Engineer: The target is a bacterial addiction module antidote protein of the HigA family, the antitoxin half of a toxin-antitoxin pair. The site spans helices and neighbouring loops, and the binder is a nanobody.

Target sequence: MRMHNPPHPGEIIREFCIAPLNLSVTEAADALGVTRKTLSTLLNGRSGISPEMALRLSKVFGRTPEGWLRLQLQFDLWKTQQSVDIRKLKRVEANV

Starting nanobody: EVQLVESGGGLVQPGGSLTLSCAASGFTVGDNIMAWYRQAPGKKRELVAGILASGFTLYMDSVKGRFTISRDNAKNSVYLQMNSLRAEDTAVYYCAAIDRNRIIGGKLVTYWGQGTLVTVSS

Structure prediction before any mutation:
């Protein structure tokens, strides 16, 4: 079910993966094989989960890569839906 | 002093159900992040389900559709309803509370319960 106003995936990583494992941002970045800046940008919501990052997150923290990307999809779709008006668009009819 | 007390674990047959409870004291469940983690022998502790202060819920892929996290702010408690249990769900289940307002050494403070054992065996 699509959630109302889902959190940015960075919050999920910080709160449910990094914090419970007693990791600093630097330690988590090392585990993921990325720079601290790369991870911090994701955690602060300034970047999203790329397919490459989804693979790294899956290996280090679990869940499927698709599961990580789905969190990003849900956030992006919700946020875009708040600013894009598609009510004037019509379905292009196909032959029946 | 923050305390989390889990209960409701036990032995159940495959396909069965259990409800885990976590009663919190010294910590307000509805204002913070609550989660259930589990650890099977020889495995790392893994997130099972979480609930944010906003009410947003997250589940690990293998339990989605079978497990439901919920909270009762009046009772200051968090629950995990586990249905359609499988042998691979056998683990010690831990309640965790993540304090959004407390950072020590660059790390958010997390409180843990002592755990409750769930065994799924025929």
């Amino acid at each position: 079910m699509r959630m109302h106003n889902p959190p940015h995936p960075g919050e999920i990583i910080r709160e449910f993966c990094i914090a419970p494992l007693n990791l600093s941002v630097t330690e988590a970045a090392d585990a993921l094989g990325v720079t601290r800046k790369t991870l911090s940008t994701l955690l602060n919501g300034r970047s999203g989960i790329s397919p490459e990052m989804a693979l790294r997150l899956s290996k280090v923290f679990g869940r499927t890569p698709e599961g990580w990307l789905r969190l990003q999809l849900q956030f992006d779709l919700w946020k875009t839906q708040q600013s894009v008006d598609i009510r004037k668009l019509k379905r292009v009819e196909a032959n029946v | 002093e923050v305390q989390l007390v889990e209960s409701g674990g036990g032995l159940v047959q495959p396909g069965g159900s259990l409800t885990l409870s976590c009663a919190a004291s010294g910590f307000t469940v509805g204002d913070n992040i609550m989660a259930w983690y589990r650890q099977a022998p020889g495995k790392k502790r893994e997130l099972v389900a979480g609930i944010l202060a906003s009410g947003f819920t997250l589940y690990m892929d293998s339990v989605k559709g079978r497990f439901t996290i919920s909270r009762d702010n009046a009772k200051n408690s968090v629950y995990l309803q586990m249905n359609s249990l499988r042998a691979e769900d056998t683990a010690v289940y831990y309640c965790a509370a993540i304090d959004r307002n407390r950072i020590i050494g660059g790390k958010l403070v997390t409180y843990w319960g002592q755990g409750t054992l769930v065994t799924v065996s025929s």

Analyst: Every structure and outcome here comes from computation, and none from measurement. Numbering is sequential along each chain, without an antibody scheme. At the start, binder I33, A35, Y37, L47, L52 and L58 surround target F16. Binder F56 lies against the target's N-terminal loop, while CDR3 reaches the region around target N22.

Engineer: If F56L+Y59F were made in the binder, would binding suffer?

Analyst: Yes, predicted binding suffers badly. In CDR2, F56 rests against target M3, P6, P7 and I12, while the Y59 backbone hydrogen-bonds to target R63. The variant has no reliable pose. Phenylalanine could keep a backbone bond, so I suspect F56L, though this pair cannot separate the two.

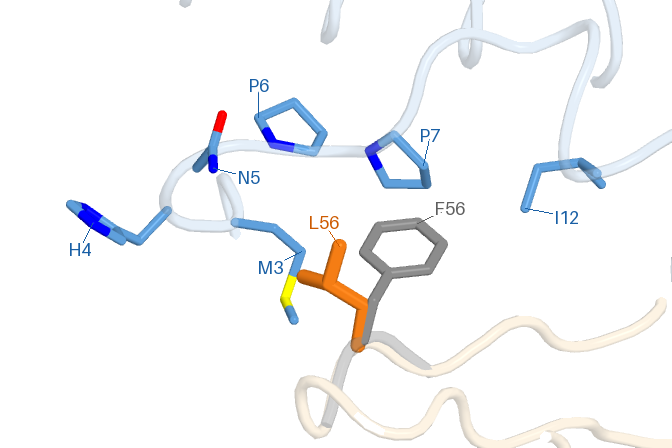
F56L, with the variant laid onto the earlier pose, shows the old side chain in gray, the new in orange, and target M3, P6, P7, I12 and neighbours in blue. Dashes in these pictures mark polar contacts in a single prediction; only those that persist from model to model count as bonds in the text.

Engineer: What does L58N+I104T do to affinity?

Analyst: It lowers predicted affinity. L58 in CDR2 touches target F16 and L71, whereas I104 in CDR3 has no consistent partner. The new contacts are uncertain, but a polar asparagine plausibly suits that hydrophobic patch poorly. An effect of I104T on the loop remains possible.

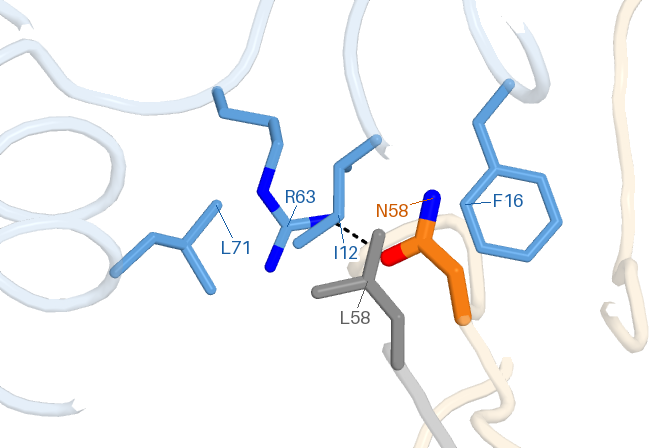
L58N is shown with target I12, F16, R63 and L71.

Engineer: Would the I51L variant bind less well than the baseline?

Analyst: No, it is predicted to bind better, and it becomes the baseline. This CDR2 position only grazes target F16 with either side chain, so the contacts don't explain the gain.

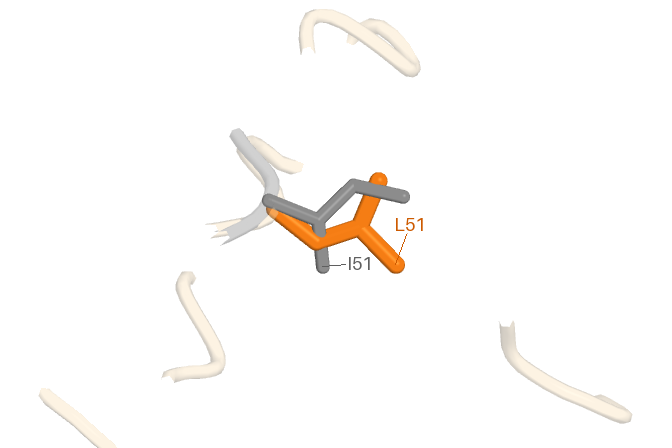
I51L is shown with no target residue near enough to draw.

Engineer: Tell me whether F56L alone is favourable or unfavourable.

Analyst: Strongly unfavourable in the prediction. Baseline F56 covers target M3, P7 and I12, and with leucine the binder cannot be placed with confidence. Aromatic rings stack well against proline, and a smaller, branched side chain probably cannot replace that flat surface.

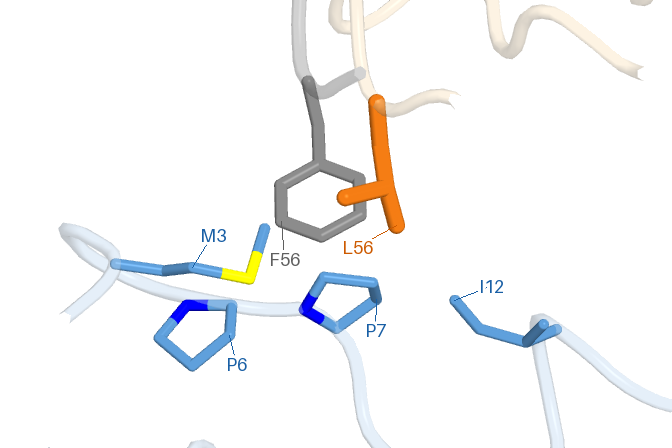
F56L appears beside target M3, P6, P7 and I12.

Engineer: I'm worried F56W+R100Y might wreck binding. Should I be?

Analyst: Yes, binding is predicted to worsen greatly. F56 sits on target M3, P7 and I12, and R100 in CDR3 only skims target E11 and E15. No dependable pose emerges for the variant. Tryptophan may be too bulky despite being aromatic, but R100Y could share the blame.

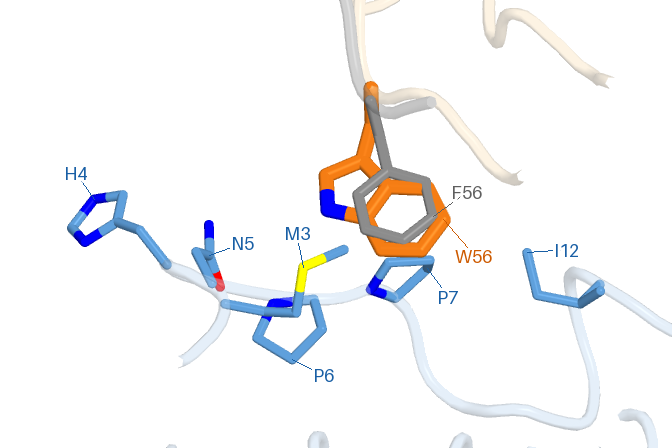
F56W is drawn with target M3, H4, N5, P6, P7 and I12.

Engineer: If I33P+L51I were made, would binding suffer?

Analyst: No, predicted binding improves greatly, and this becomes the baseline, with isoleucine restored at 51. In CDR1, P33 meets target E15 and F16 as I33 does, and position 51 stays marginal. Binder L52 gains contact with target E11, and binder I98 with target F16. Proline may hold CDR1 in a helpful shape. It is the likelier contributor, since L51I undoes a favourable mutation, but no variant isolates it.

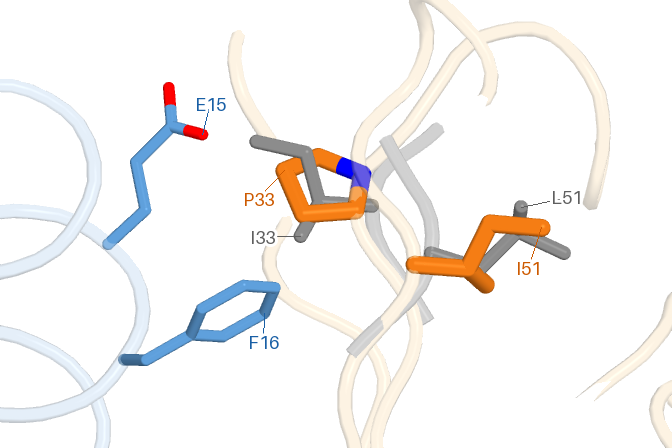
I33P+L51I is shown with target E15 and F16.

Engineer: What does L58V do to affinity?

Analyst: Nothing meaningful; predicted affinity holds steady, and the baseline keeps L58. Leucine here touches target I12, R63 and L71, while valine touches I12 and F16, and binder I98 picks up target P20. The position seems to tolerate a smaller side chain that is still hydrophobic.

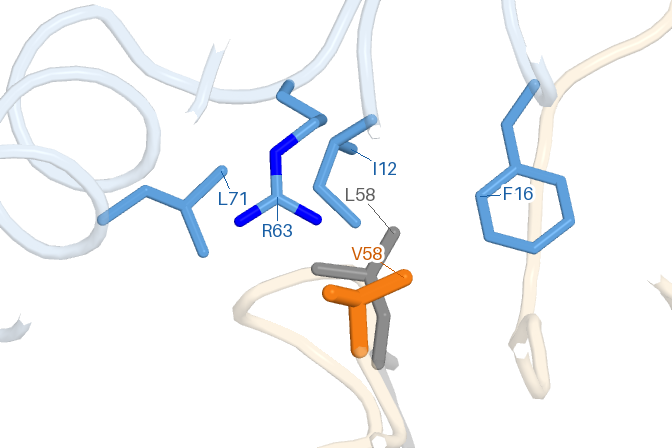
L58V appears among target I12, F16, R63 and L71.

Engineer: Would M34I+K107L bind less well than the baseline?

Analyst: Yes, less well by prediction. In CDR3, K107 lies along target N22, L23 and S24, hydrogen-bonds to the N22 backbone and forms a salt bridge with E27. Leucine keeps only the packing against N22 and L23. Position 34 in CDR1 hardly reaches target F16 either way, so the lost polar contacts are the likelier cause, although contacts also shift elsewhere.

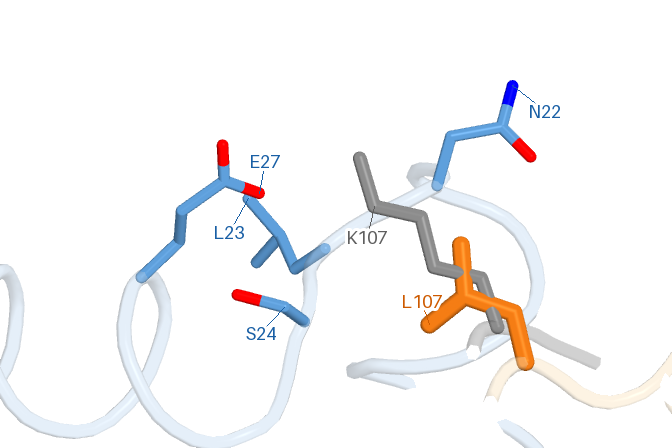
K107L is drawn with target N22, L23, S24 and E27.

Engineer: Is K107Q+T110F favourable or unfavourable?

Analyst: Very unfavourable, as modelled. Q107 hydrogen-bonds to the backbone of target L23 but gives up lysine's contacts, including the salt bridge. Also in CDR3, F110 rests on target A19 and P20 without threonine's hydrogen bond to the A19 backbone. Binder P33, L52 and L108 lose some packing too. Both mutations may contribute.

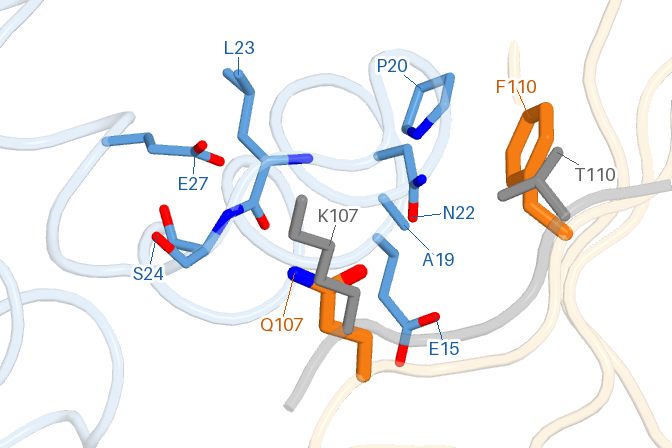
K107Q+T110F is shown with target A19, P20, N22, L23, S24 and E27.

Engineer: Should I worry that F56Y+R100K might ruin binding?

Analyst: No, it seems to leave predicted binding alone, and the baseline stays. Y56 keeps target P6 and P7, loses M3 and adds a hydrogen bond to Q74. K100 remains peripheral, just brushing target E15. Tyrosine preserves the six-membered ring and lysine the positive charge, which may explain the tolerance.

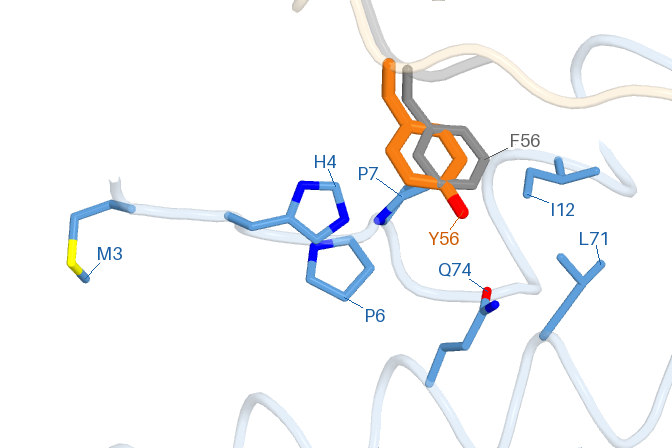
F56Y appears with target M3, P6, P7, I12, L71 and Q74.

Engineer: If I98D+K107P were made, would binding suffer?

Analyst: Yes, the predicted loss is large. I98 in CDR3 lies against target F16 and A19, whereas aspartate puts a negative charge near target E15. P107 has no lasting target contact, forfeiting everything lysine does around N22 and E27. Binder P33 also loses target F16. Charge repulsion and the missing lysine probably both count.

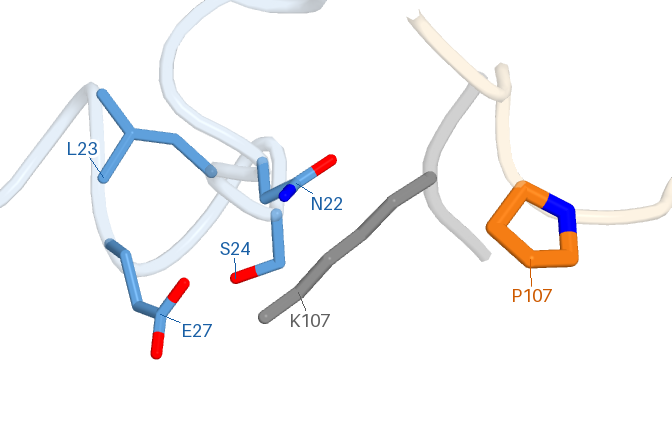
K107P is shown beside target N22, L23, S24 and E27.

Engineer: What does T110F do to affinity on its own?

Analyst: It lowers computed affinity. Threonine touches target P20 and hydrogen-bonds to the A19 backbone. Phenylalanine contacts both residues but has no hydroxyl, and its extra nonpolar surface apparently fails to repay the lost bond. The drop is smaller than with K107Q+T110F, suggesting that K107Q adds its own cost there.

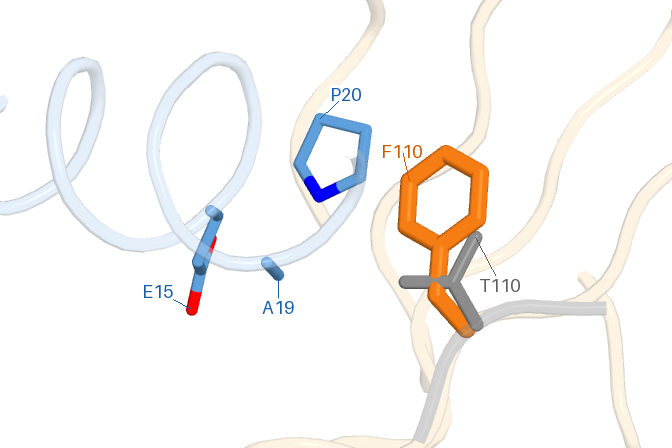
T110F is drawn with target E15, A19 and P20.

Engineer: Would the R100Y variant bind less well than the baseline?

Analyst: Yes, it is expected to bind less well. Arginine only skims target E11 and E15, while tyrosine packs against E15 and hydrogen-bonds to it, and binder L52 also reaches E15. Those added contacts don't explain the decline. A positive charge near these glutamates may help at a distance, consistent with the tolerated variant containing R100K.

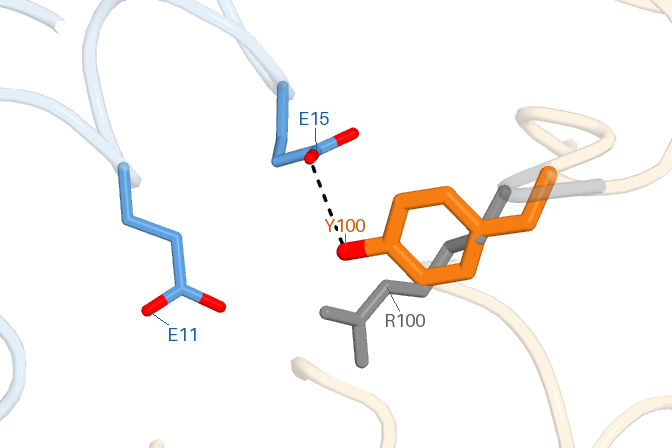
R100Y appears with target E11 and E15.

Engineer: State whether F56L+L108N is favourable or unfavourable.

Analyst: Predicted to be highly unfavourable. F56 covers target M3, P6 and P7, and L108 in CDR3 leans on target R14 and A19. The variant's placement is too uncertain to describe. F56L alone is very costly on an earlier baseline and could account for this, leaving the effect of L108N unknown.

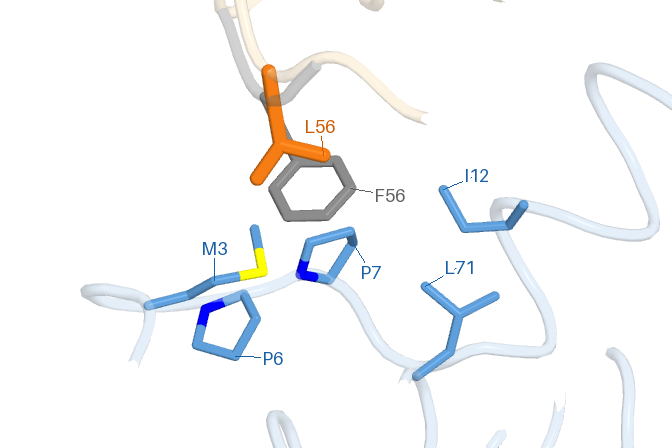
F56L is shown with target M3, P6, P7, I12 and L71.

Engineer: I'm worried about what L52K+L108V might do to binding. Should I be?

Analyst: No, it is predicted to enhance binding, and both mutations enter the baseline. In CDR2, K52 keeps leucine's packing against target P7 and F16 and forms salt bridges with E11 and E15. Lysine suits such a boundary, with a hydrocarbon stem for the nonpolar surface and a charged tip for the acids. V108 retains target A19 but loses R14. The salt bridges are the likely benefit, though neither mutation appears alone.

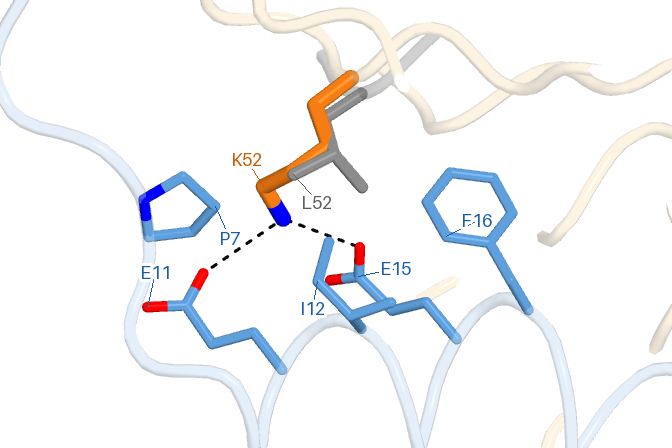
L52K is drawn among target P7, E11, I12, E15 and F16.

Engineer: If Y59Q+I98A were made, would binding suffer?

Analyst: Yes, modelled binding weakens. Q59 keeps the backbone hydrogen bond to target R63. I98 packs against target E15 and F16, whereas alanine scarcely reaches E15. Binder L58 also shifts from target L71 toward I12 and F16. The lost bulk at 98 is a plausible cause, but Y59Q may matter too.

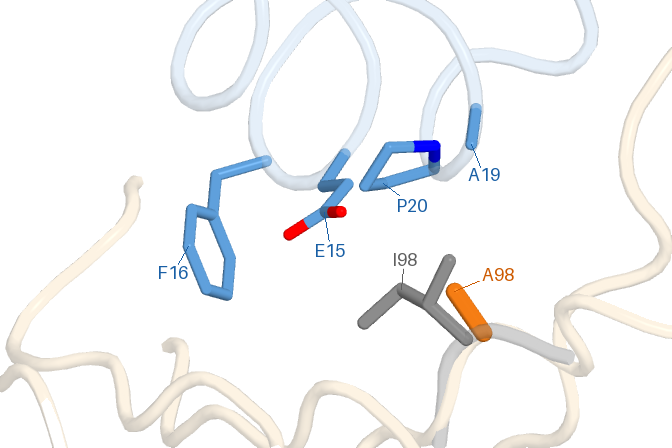
I98A appears with target E15, F16, A19 and P20.

Engineer: What does P33H+K107A do to affinity?

Analyst: It lowers predicted affinity sharply. H33 still meets target E15 and F16 and adds a hydrogen bond to E15. A107 keeps none of lysine's contacts, and binder T110 loses its bond to the target A19 backbone. That fits the other variants lacking K107, although removing proline may also loosen CDR1.

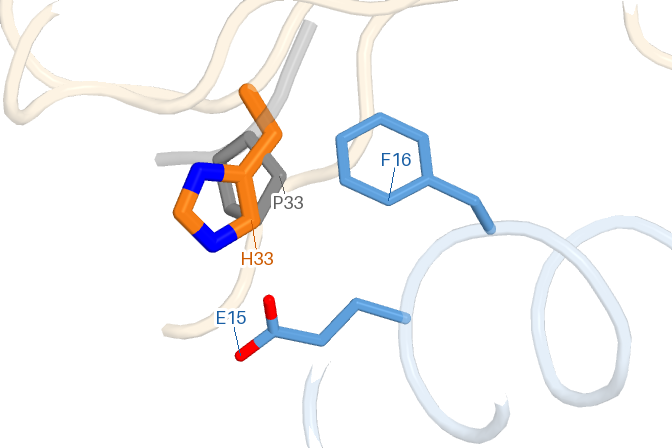
P33H is shown beside target E15 and F16.

Engineer: Which design ranks best overall?

Analyst: The one carrying I33P+L52K+L108V relative to the start. Its predicted binding is far better than the starting nanobody's, and its interface is modelled with confidence.

Its sequence is: EVQLVESGGGLVQPGGSLTLSCAASGFTVGDNPMAWYRQAPGKKRELVAGIKASGFTLYMDSVKGRFTISRDNAKNSVYLQMNSLRAEDTAVYYCAAIDRNRIIGGKVVTYWGQGTLVTVSS

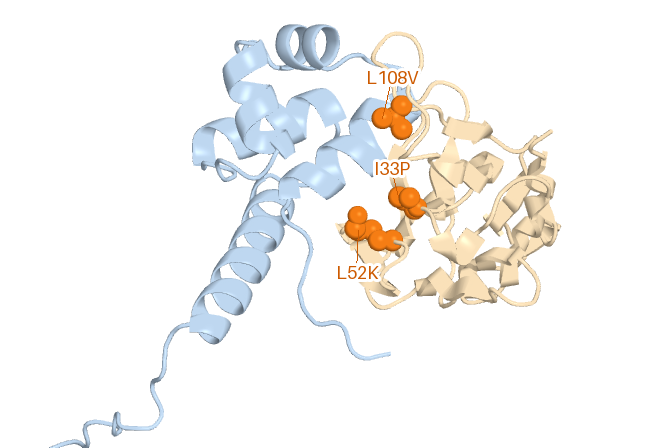
The whole final complex shows the target in pale blue and the binder in pale orange, with the side chains of I33P+L52K+L108V as orange spheres.

Engineer: So what does this target want from a binder?

Analyst: The predictions favour a largely hydrophobic enclosure for target F16, built from binder P33, A35, L47, I98 and the stem of K52, with Y37 hydrogen-bonding to the F16 backbone. Binder Y37 and W112 cover target P20. Beside target E11 and E15, they favour positive charge, as in binder K52 and R100.

Against the target's N-terminal prolines, they favour phenylalanine at binder position 56, with tyrosine apparently acceptable. Leucine or valine serves at 58, while the Y59 backbone and D61 hydrogen-bond to target R63 and T64 respectively. In CDR3, they favour lysine at 107, reaching target N22 and E27, and threonine at 110, bonding to the target A19 backbone.

The clearest mutations to avoid are F56L, R100Y and T110F, each unfavourable alone. Paired mutations also argue, less directly, against tryptophan at 56, asparagine at 58, an acidic or very small residue at 98, and replacing K107.